# Substitutions in a minibinder against a DUF1273 protein

The target was a DUF1273 domain-containing protein from Eubacteriales.

Target sequence: MNQYACAITGHRPTRFCFGYNEEDPLCQKLKECLLEQFRILHDEKFVRTFFVGGALGVDMWAGEQLLTLRAQTGYEDIKIIVVVPFIGYDSKWPDQSKHRLKKLIQNANDSIVISHSADVSSYKKKELLYGRSCRVHHRCV

Starting binder: MKKPYILGFAPVRELDESLSLAEQAEEMIEAAEKKAEEIEKKKNLEPKEAEKDGNEYYFIYVELE

This is the structural model for those sequences.
Amino acid sequence: MNQYACAITGHRPTRFCFGYNEEDPLCQKLKECLLEQFRILHDEKFVRTFFVGGALGVDMWAGEQLLTLRAQTGYEDIKIIVVVPFIGYDSKWPDQSKHRLKKLIQNANDSIVISHSADVSSYKKKELLYGRSCRVHHRCV
Amino acid sequence: MKKPYILGFAPVRELDESLSLAEQAEEMIEAAEKKAEEIEKKKNLEPKEAEKDGNEYYFIYVELE
């Protein structure tokens, strides 16, 4: 039986009108939408392996919603793979955010480091692409 | 006013068992990022059109008020 996989990538918190305030009702609705979409992917598209980035924002929220979904009956076959750009990716994050990433990785099925040389250019390129592409702050106001 | 809002891109494809986990992850993340860049360049692309691009991409979006 062939298994399908899905990769999730998305915007940083600063691209949303609510920023880092995850108690905002819009952020809560976004997390609920992520969970529902993953359920649809599992049930209708037969996705079992989910690759999520390690960034704060959609990446982190997606990983956490996948943990919640995997805990539900009928979803235990979900594999969560955390993909980070390089070793030390979170080195300058606040301690709370470092702990959050560590917890996600510890509860995932596996984690992958794309670059072992801590390629800052690659990291900056990814940040610029998603930062420039997100205009959702206009839609929140 | 309800407007579509693109949260991210989630390519869906068969797992290639001949690839290591790292190779599979790199390929899929790269594909998602490349597709996101292509969609953003079009400026007029609606999220529904991105879902119908024929590459079995599944784009996650939410309507915000």

All structures and binding outcomes here were computed, and none was measured.

## Met28 to Ile, Glu65 to Lys

In the starting binder, the first reference, helical Met28 rested against target Ala5, Cys6, Ala7 and Phe51, while Glu65 had no stable contact. For Ile28 with Lys65, predicted binding was steady, and the reference stayed. Isoleucine covered the same patch, which apparently accepted either hydrophobic side chain.

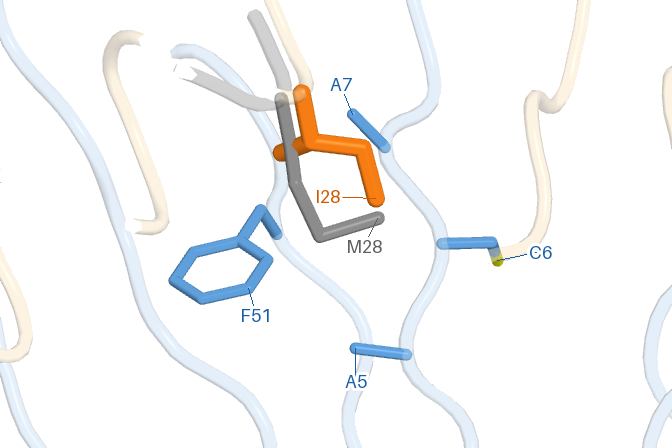
Met28 to Ile, with the old side chain gray, the new one orange, and target Ala5, Cys6, Ala7 and Phe51 blue. Each close-up shows one of several predicted models, with close polar atoms joined by dashes; the discussion ignores those that don't recur across predictions.

## Tyr5 to Val, Ile6 to Val

On the binder's first strand, Tyr5 touched target Phe16, and Ile6 made a backbone hydrogen bond to target His11. The double valine variant's predicted binding paralleled the reference, and it was set aside. Val5 still reached Phe16, suggesting that this contact needed no ring, while Val6 only grazed His11.

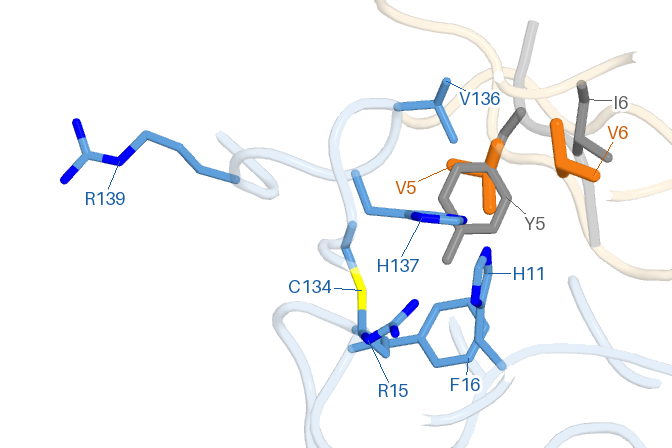
Tyr5 to Val and Ile6 to Val, near target His11, Arg15 and Phe16.

## Phe9 to Trp, Val12 to Ala

Binder Phe9 paired its backbone with target Thr9, and Val12 touched target Tyr4 and Val47. Modelled binding with Trp9 and Ala12 held, and neither was adopted. Both made only glancing contacts, which left the unchanged outcome unexplained.

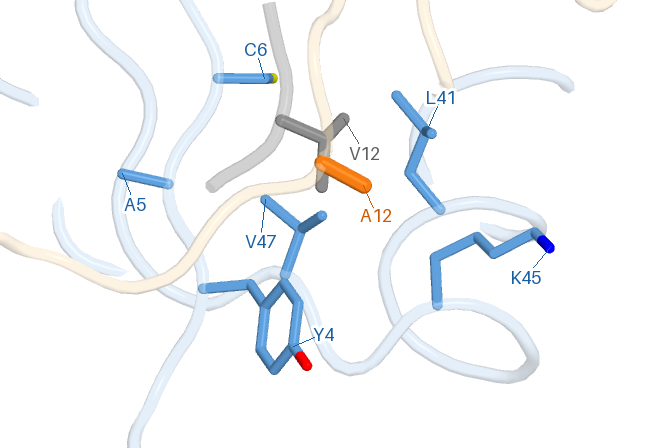
Val12 to Ala, near target Tyr4, Ala5 and Val47.

## Tyr5 to Ile, Phe9 to Tyr

Binder Tyr5 lay against target Phe16, and Phe9 was backbone-bonded to target Thr9. Relative to the reference, Ile5 with Tyr9 made a better predicted binder, which became the new reference.

Ile5 reached target Leu26 as well as Phe16, and Tyr9 kept the backbone bond. The binder shifted, and its Leu7 replaced Ile6 in bonding to target His11. Isoleucine may have suited the greasy patch by reaching farther than valine, though its effect was not isolated.

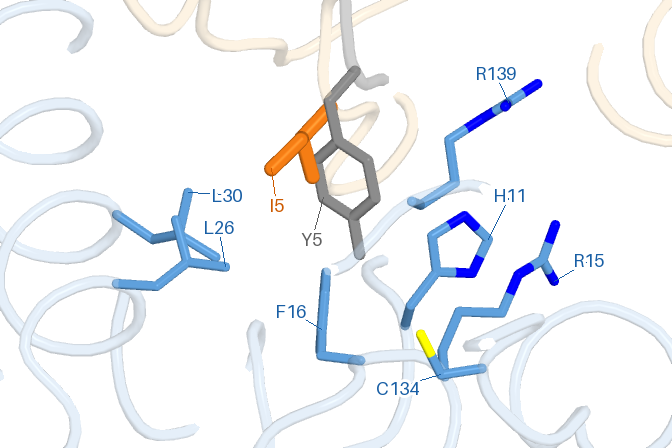
Tyr5 to Ile, near target Phe16, Leu26 and Leu30.

## Leu7 to Met, Tyr9 to Phe, Arg13 to Val

These first-strand residues paired with the backbones of target His11, Thr9 and Ala5, respectively, and Leu7 also nestled among target Phe16, Leu30, Leu34 and Val58. The variant was predicted to leave the binder far less able to bind, and was discarded. It could not be placed reliably on the target, so no contacts explained the loss.

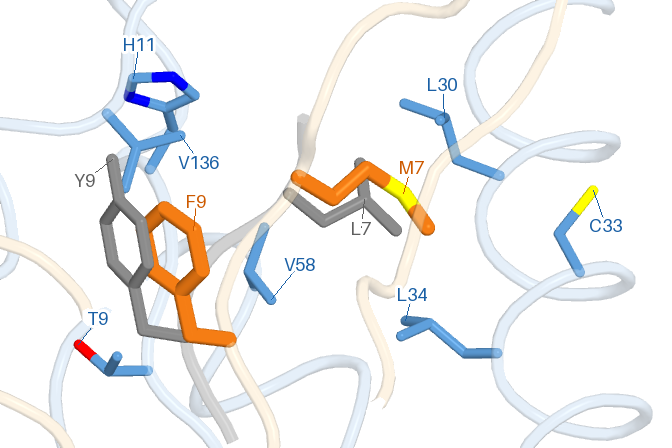
Leu7 to Met and Tyr9 to Phe, near target Thr9, His11, Leu30 and Leu34.

## Pro11 to Ala, Glu26 to Arg

Pro11, on the binder's first strand, touched target Ala7 and bonded to its backbone, while helical Glu26 met target Ile114. For Ala11 with Arg26, predicted binding was higher, and both were carried forward.

Ala11 kept the backbone bond. Arg26 still touched Ile114 and added a hydrogen bond to its backbone, which charged glutamate cannot donate. Either that bond or the removal of proline, an awkward residue in strands, could have helped.

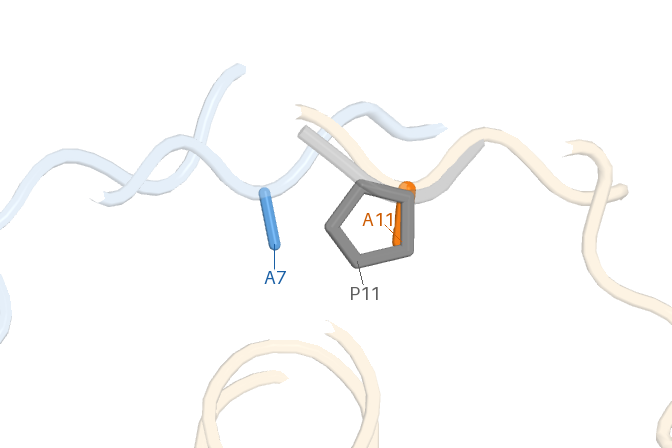
Pro11 to Ala, beside target Ala7.

## Gln24 to Asn, Glu33 to Lys, Phe59 to Met

On the binder's helix, Gln24 touched target Phe51 and Glu33 touched target Thr9. Second-strand Phe59 paired with the backbone of target His137. This variant's computed binding outperformed the reference, which it replaced.

Asn24 and Lys33 kept those partners, while Met59 lost the bond and only brushed target Val136. In a shifted pose, binder Leu15 gained contact with target Ala5 and Phe51, and Arg26 bonded to the backbone of target Val113. The benefit may have come from this reseating, with no single substitution clearly responsible.

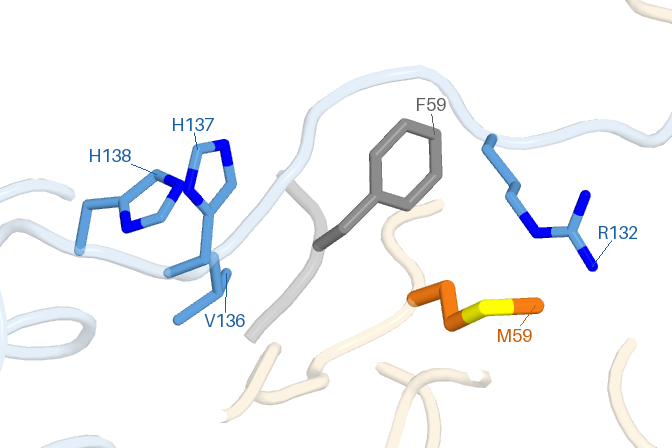
Phe59 to Met, near target Val136 and His137.

## Ile60 to Leu, Leu64 to Ile

Ile60, on the binder's second strand, leaned on target Leu34, while loop residue Leu64 had no lasting partner. Predicted binding with Leu60 and Ile64 held, so the reference stood. Leu60 skimmed target Ile8 and Leu34, and Ile64 skimmed target Val136, His138 and Arg139. Exchanging these isomers probably changed the chemistry too little to matter.

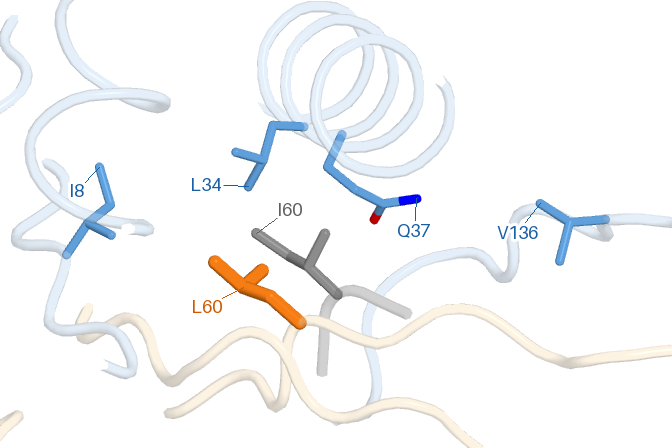
Ile60 to Leu, near target Ile8 and Leu34.

## Ile29 to Met, Ile60 to Leu, Val62 to Ala

The binder's helical Ile29 touched target Ala7, Phe51 and Val83, Ile60 met target Leu34, and Val62 met target Leu30 and Cys33. Relative to the reference, the substitutions made an equivalent predicted binder and were not kept.

The pose shifted, with Met29 retaining its partners, Leu60 turning to target Ile8, and Ala62 keeping only Cys33. Gains elsewhere, including a backbone hydrogen bond from binder Tyr61 to target Gln37, may have offset the smaller alanine.

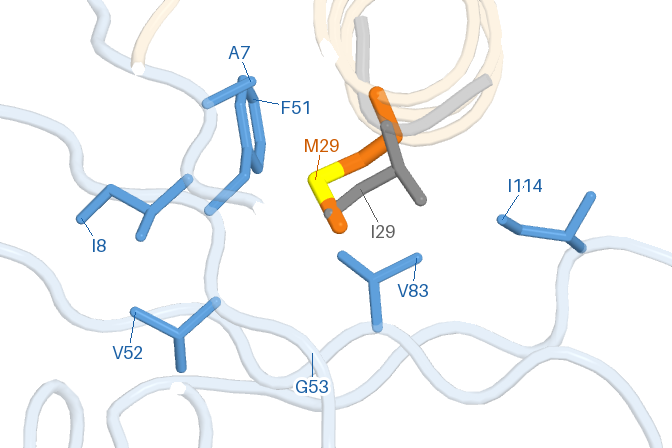
Ile29 to Met, near target Ala7, Phe51 and Val83.

## Met28 to Leu, Ile29 to Met

Together, these binder helix neighbors covered target Ala5, Cys6, Ala7, Phe51 and Val83. The variant was expected to leave the binder just as able to bind, and the reference remained. As the binder moved, Leu28 added Ala7 and Met29 lost Val83. This surface seemed tolerant of different hydrophobic shapes.

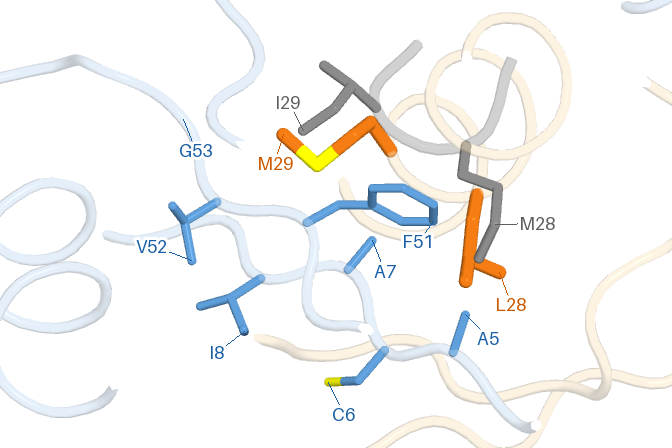
Met28 to Leu and Ile29 to Met, near target Ala5, Cys6, Ala7 and Phe51.

## Ala11 to Gln, Glu38 to Asp, Ile60 to Val

Binder Ala11 paired with target Ala7, helical Glu38 had no stable contact, and Ile60 touched target Leu34. For these substitutions, predicted binding was lower, and they were dropped.

Gln11 preserved the backbone bond and Asp38 stayed unengaged, but Val60 hardly reached target Ile8 and Leu34. Looser packing or aspartate's weaker preference for helices might have contributed.

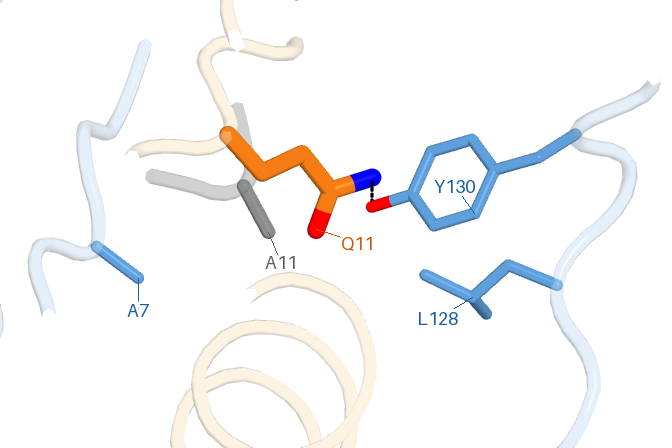
Ala11 to Gln, near target Ala7, Leu128 and Tyr130.

## Tyr9 to Met, Arg13 to Gln, Glu40 to Ala

Binder Tyr9 and Arg13 paired with target Thr9 and Ala5, and helical Glu40 formed a salt bridge with target Arg15. The variant's modelled binding underperformed the reference, which was retained.

The backbone pairing survived, but Ala40 lost the bridge, and binder Arg26 lost its bond to target Val113. Removing the charge pair was a plausible, unisolated cause.

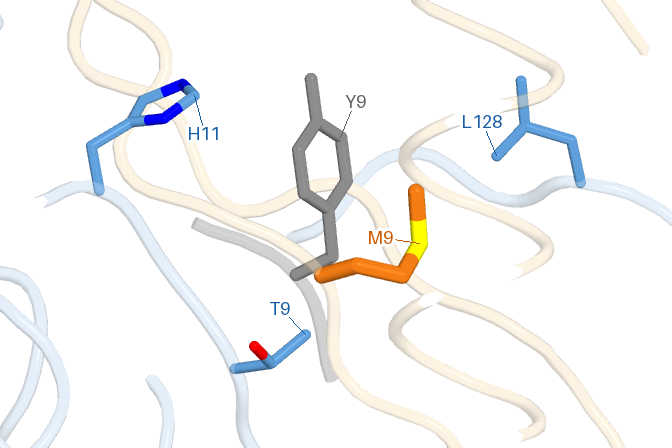
Tyr9 to Met, near target Thr9, His11 and Leu128.

## Val12 to Phe, Glu38 to Pro, Leu64 to Ala

Binder Val12 sat against target Cys6, while Glu38 and Leu64 lacked regular partners. Predicted binding with these substitutions worsened greatly, and none was kept.

Phe12 spread across target Tyr4, Cys6 and Lys45, and Ala64 met target His138. The pose shifted, and binder Glu56 lost its salt bridge to Lys45. The bulky ring may have crowded that site, or Pro38, still without a partner, may have disrupted the helix.

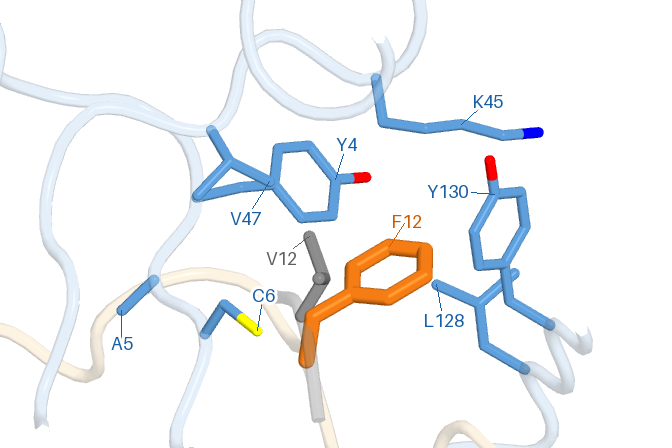
Val12 to Phe, near target Tyr4, Cys6 and Lys45.

## Glu14 to Arg, Glu40 to Leu

Glu14, ending the binder's first strand, touched target Asn2 and Tyr4, and Glu40 bridged to target Arg15. Relative to the reference, Arg14 with Leu40 made a poorer predicted binder, which was rejected.

In the altered pose, Arg14 kept only Tyr4 and Leu40 had no stable contact. This again suggested that the bridge mattered, though Glu40 was never changed alone.

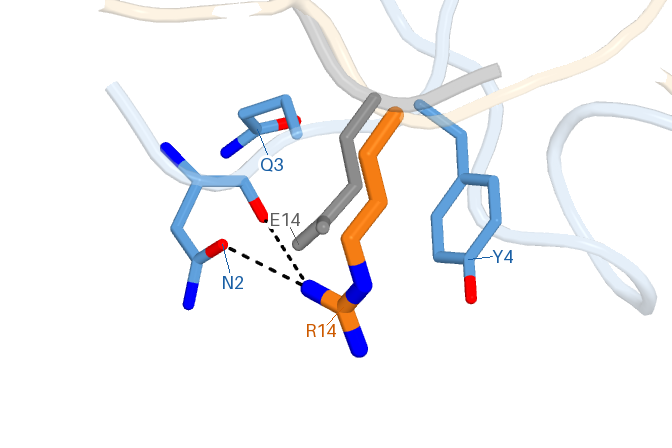
Glu14 to Arg, near target Asn2, Gln3 and Tyr4.

## Leu7 to Arg, Lys42 to Met

Binder Leu7 paired with target His11 and lay among target Leu30, Leu34 and Val58, while helical Lys42 had no lasting contact. The variant was predicted to leave the binder less able to bind, and was not adopted.

Met42 stayed unengaged, and Arg7 made only faint contacts, losing the backbone bond. The binder shifted, and its Ile6 displaced Ile5 at target Phe16 and Leu26. A charge probably fitted poorly in this hydrophobic site.

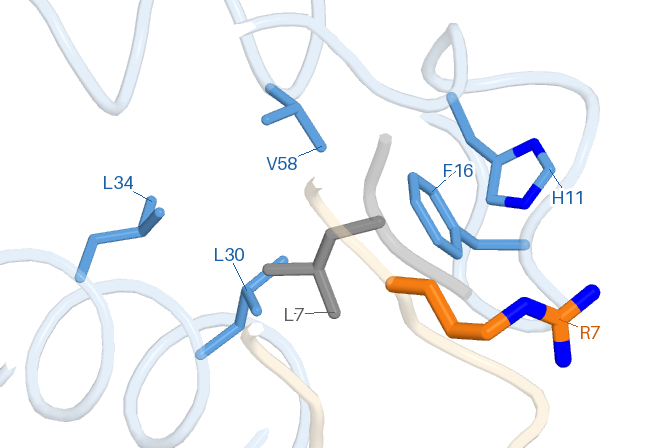
Leu7 to Arg, near target His11, Phe16, Leu30, Leu34 and Val58.

## Glu38 to Leu, Leu45 to Val

Neither the binder's helical Glu38 nor its loop residue Leu45 consistently touched the target. For Leu38 with Val45, predicted binding was steady, and the reference stayed. Although the pose moved, both remained without partners, which likely explained the tolerance.

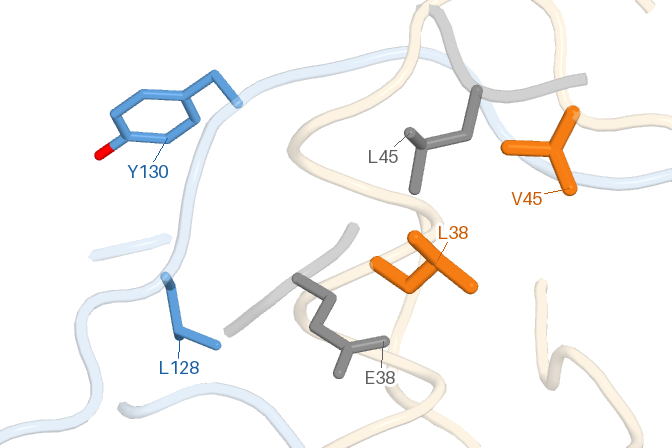
Glu38 to Leu and Leu45 to Val, with target Leu128 and Tyr130.

## The resulting design

The best design combined Tyr5 to Ile, Phe9 to Tyr, Pro11 to Ala, Gln24 to Asn, Glu26 to Arg, Glu33 to Lys and Phe59 to Met. Its predicted binding was far better than the starting binder's, and its interface was modelled with confidence.

Final binder: MKKPIILGYAAVRELDESLSLAENAREMIEAAKKKAEEIEKKKNLEPKEAEKDGNEYYMIYVELE

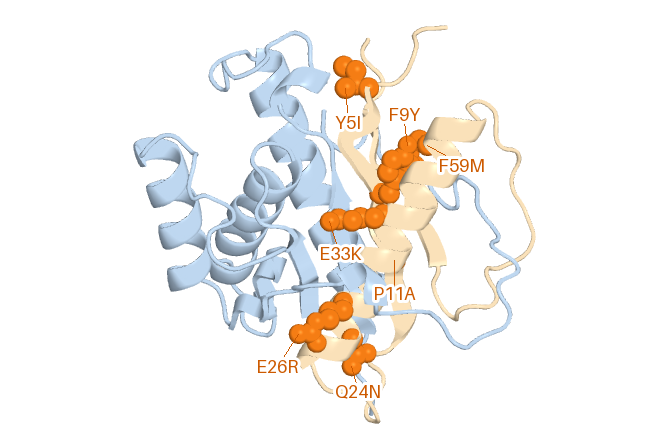
The final complex, with the target pale blue, the binder pale orange and the substituted side chains as orange spheres.

## What the predictions favored

The predictions favored a binder strand whose positions 7, 9, 11 and 13 paired backbones with target His11, Thr9, Ala7 and Ala5. Aliphatic Ile5 and Leu7 suited the hydrophobic patch of target Phe16, Leu26, Leu30, Leu34 and Val58, which binder Ile60 and Val62 also bordered. Helix positions 28 and 29 accepted several hydrophobic side chains against target Phe51.

Around this core, the favored design had a hydrogen bond donor, Arg26, facing the backbone of target Val113, and acidic Glu40, Glu56 and Glu63 opposite target Arg15, Lys45 and Arg135.

The predictions argued against a charge at binder position 7, losing the acid at 40, and combining a bulky ring at 12 with a proline in the helix. Met7, Phe9 and Val13 together were also strongly disfavored. Because every variant carried several substitutions, these preferences for individual positions remained inferences.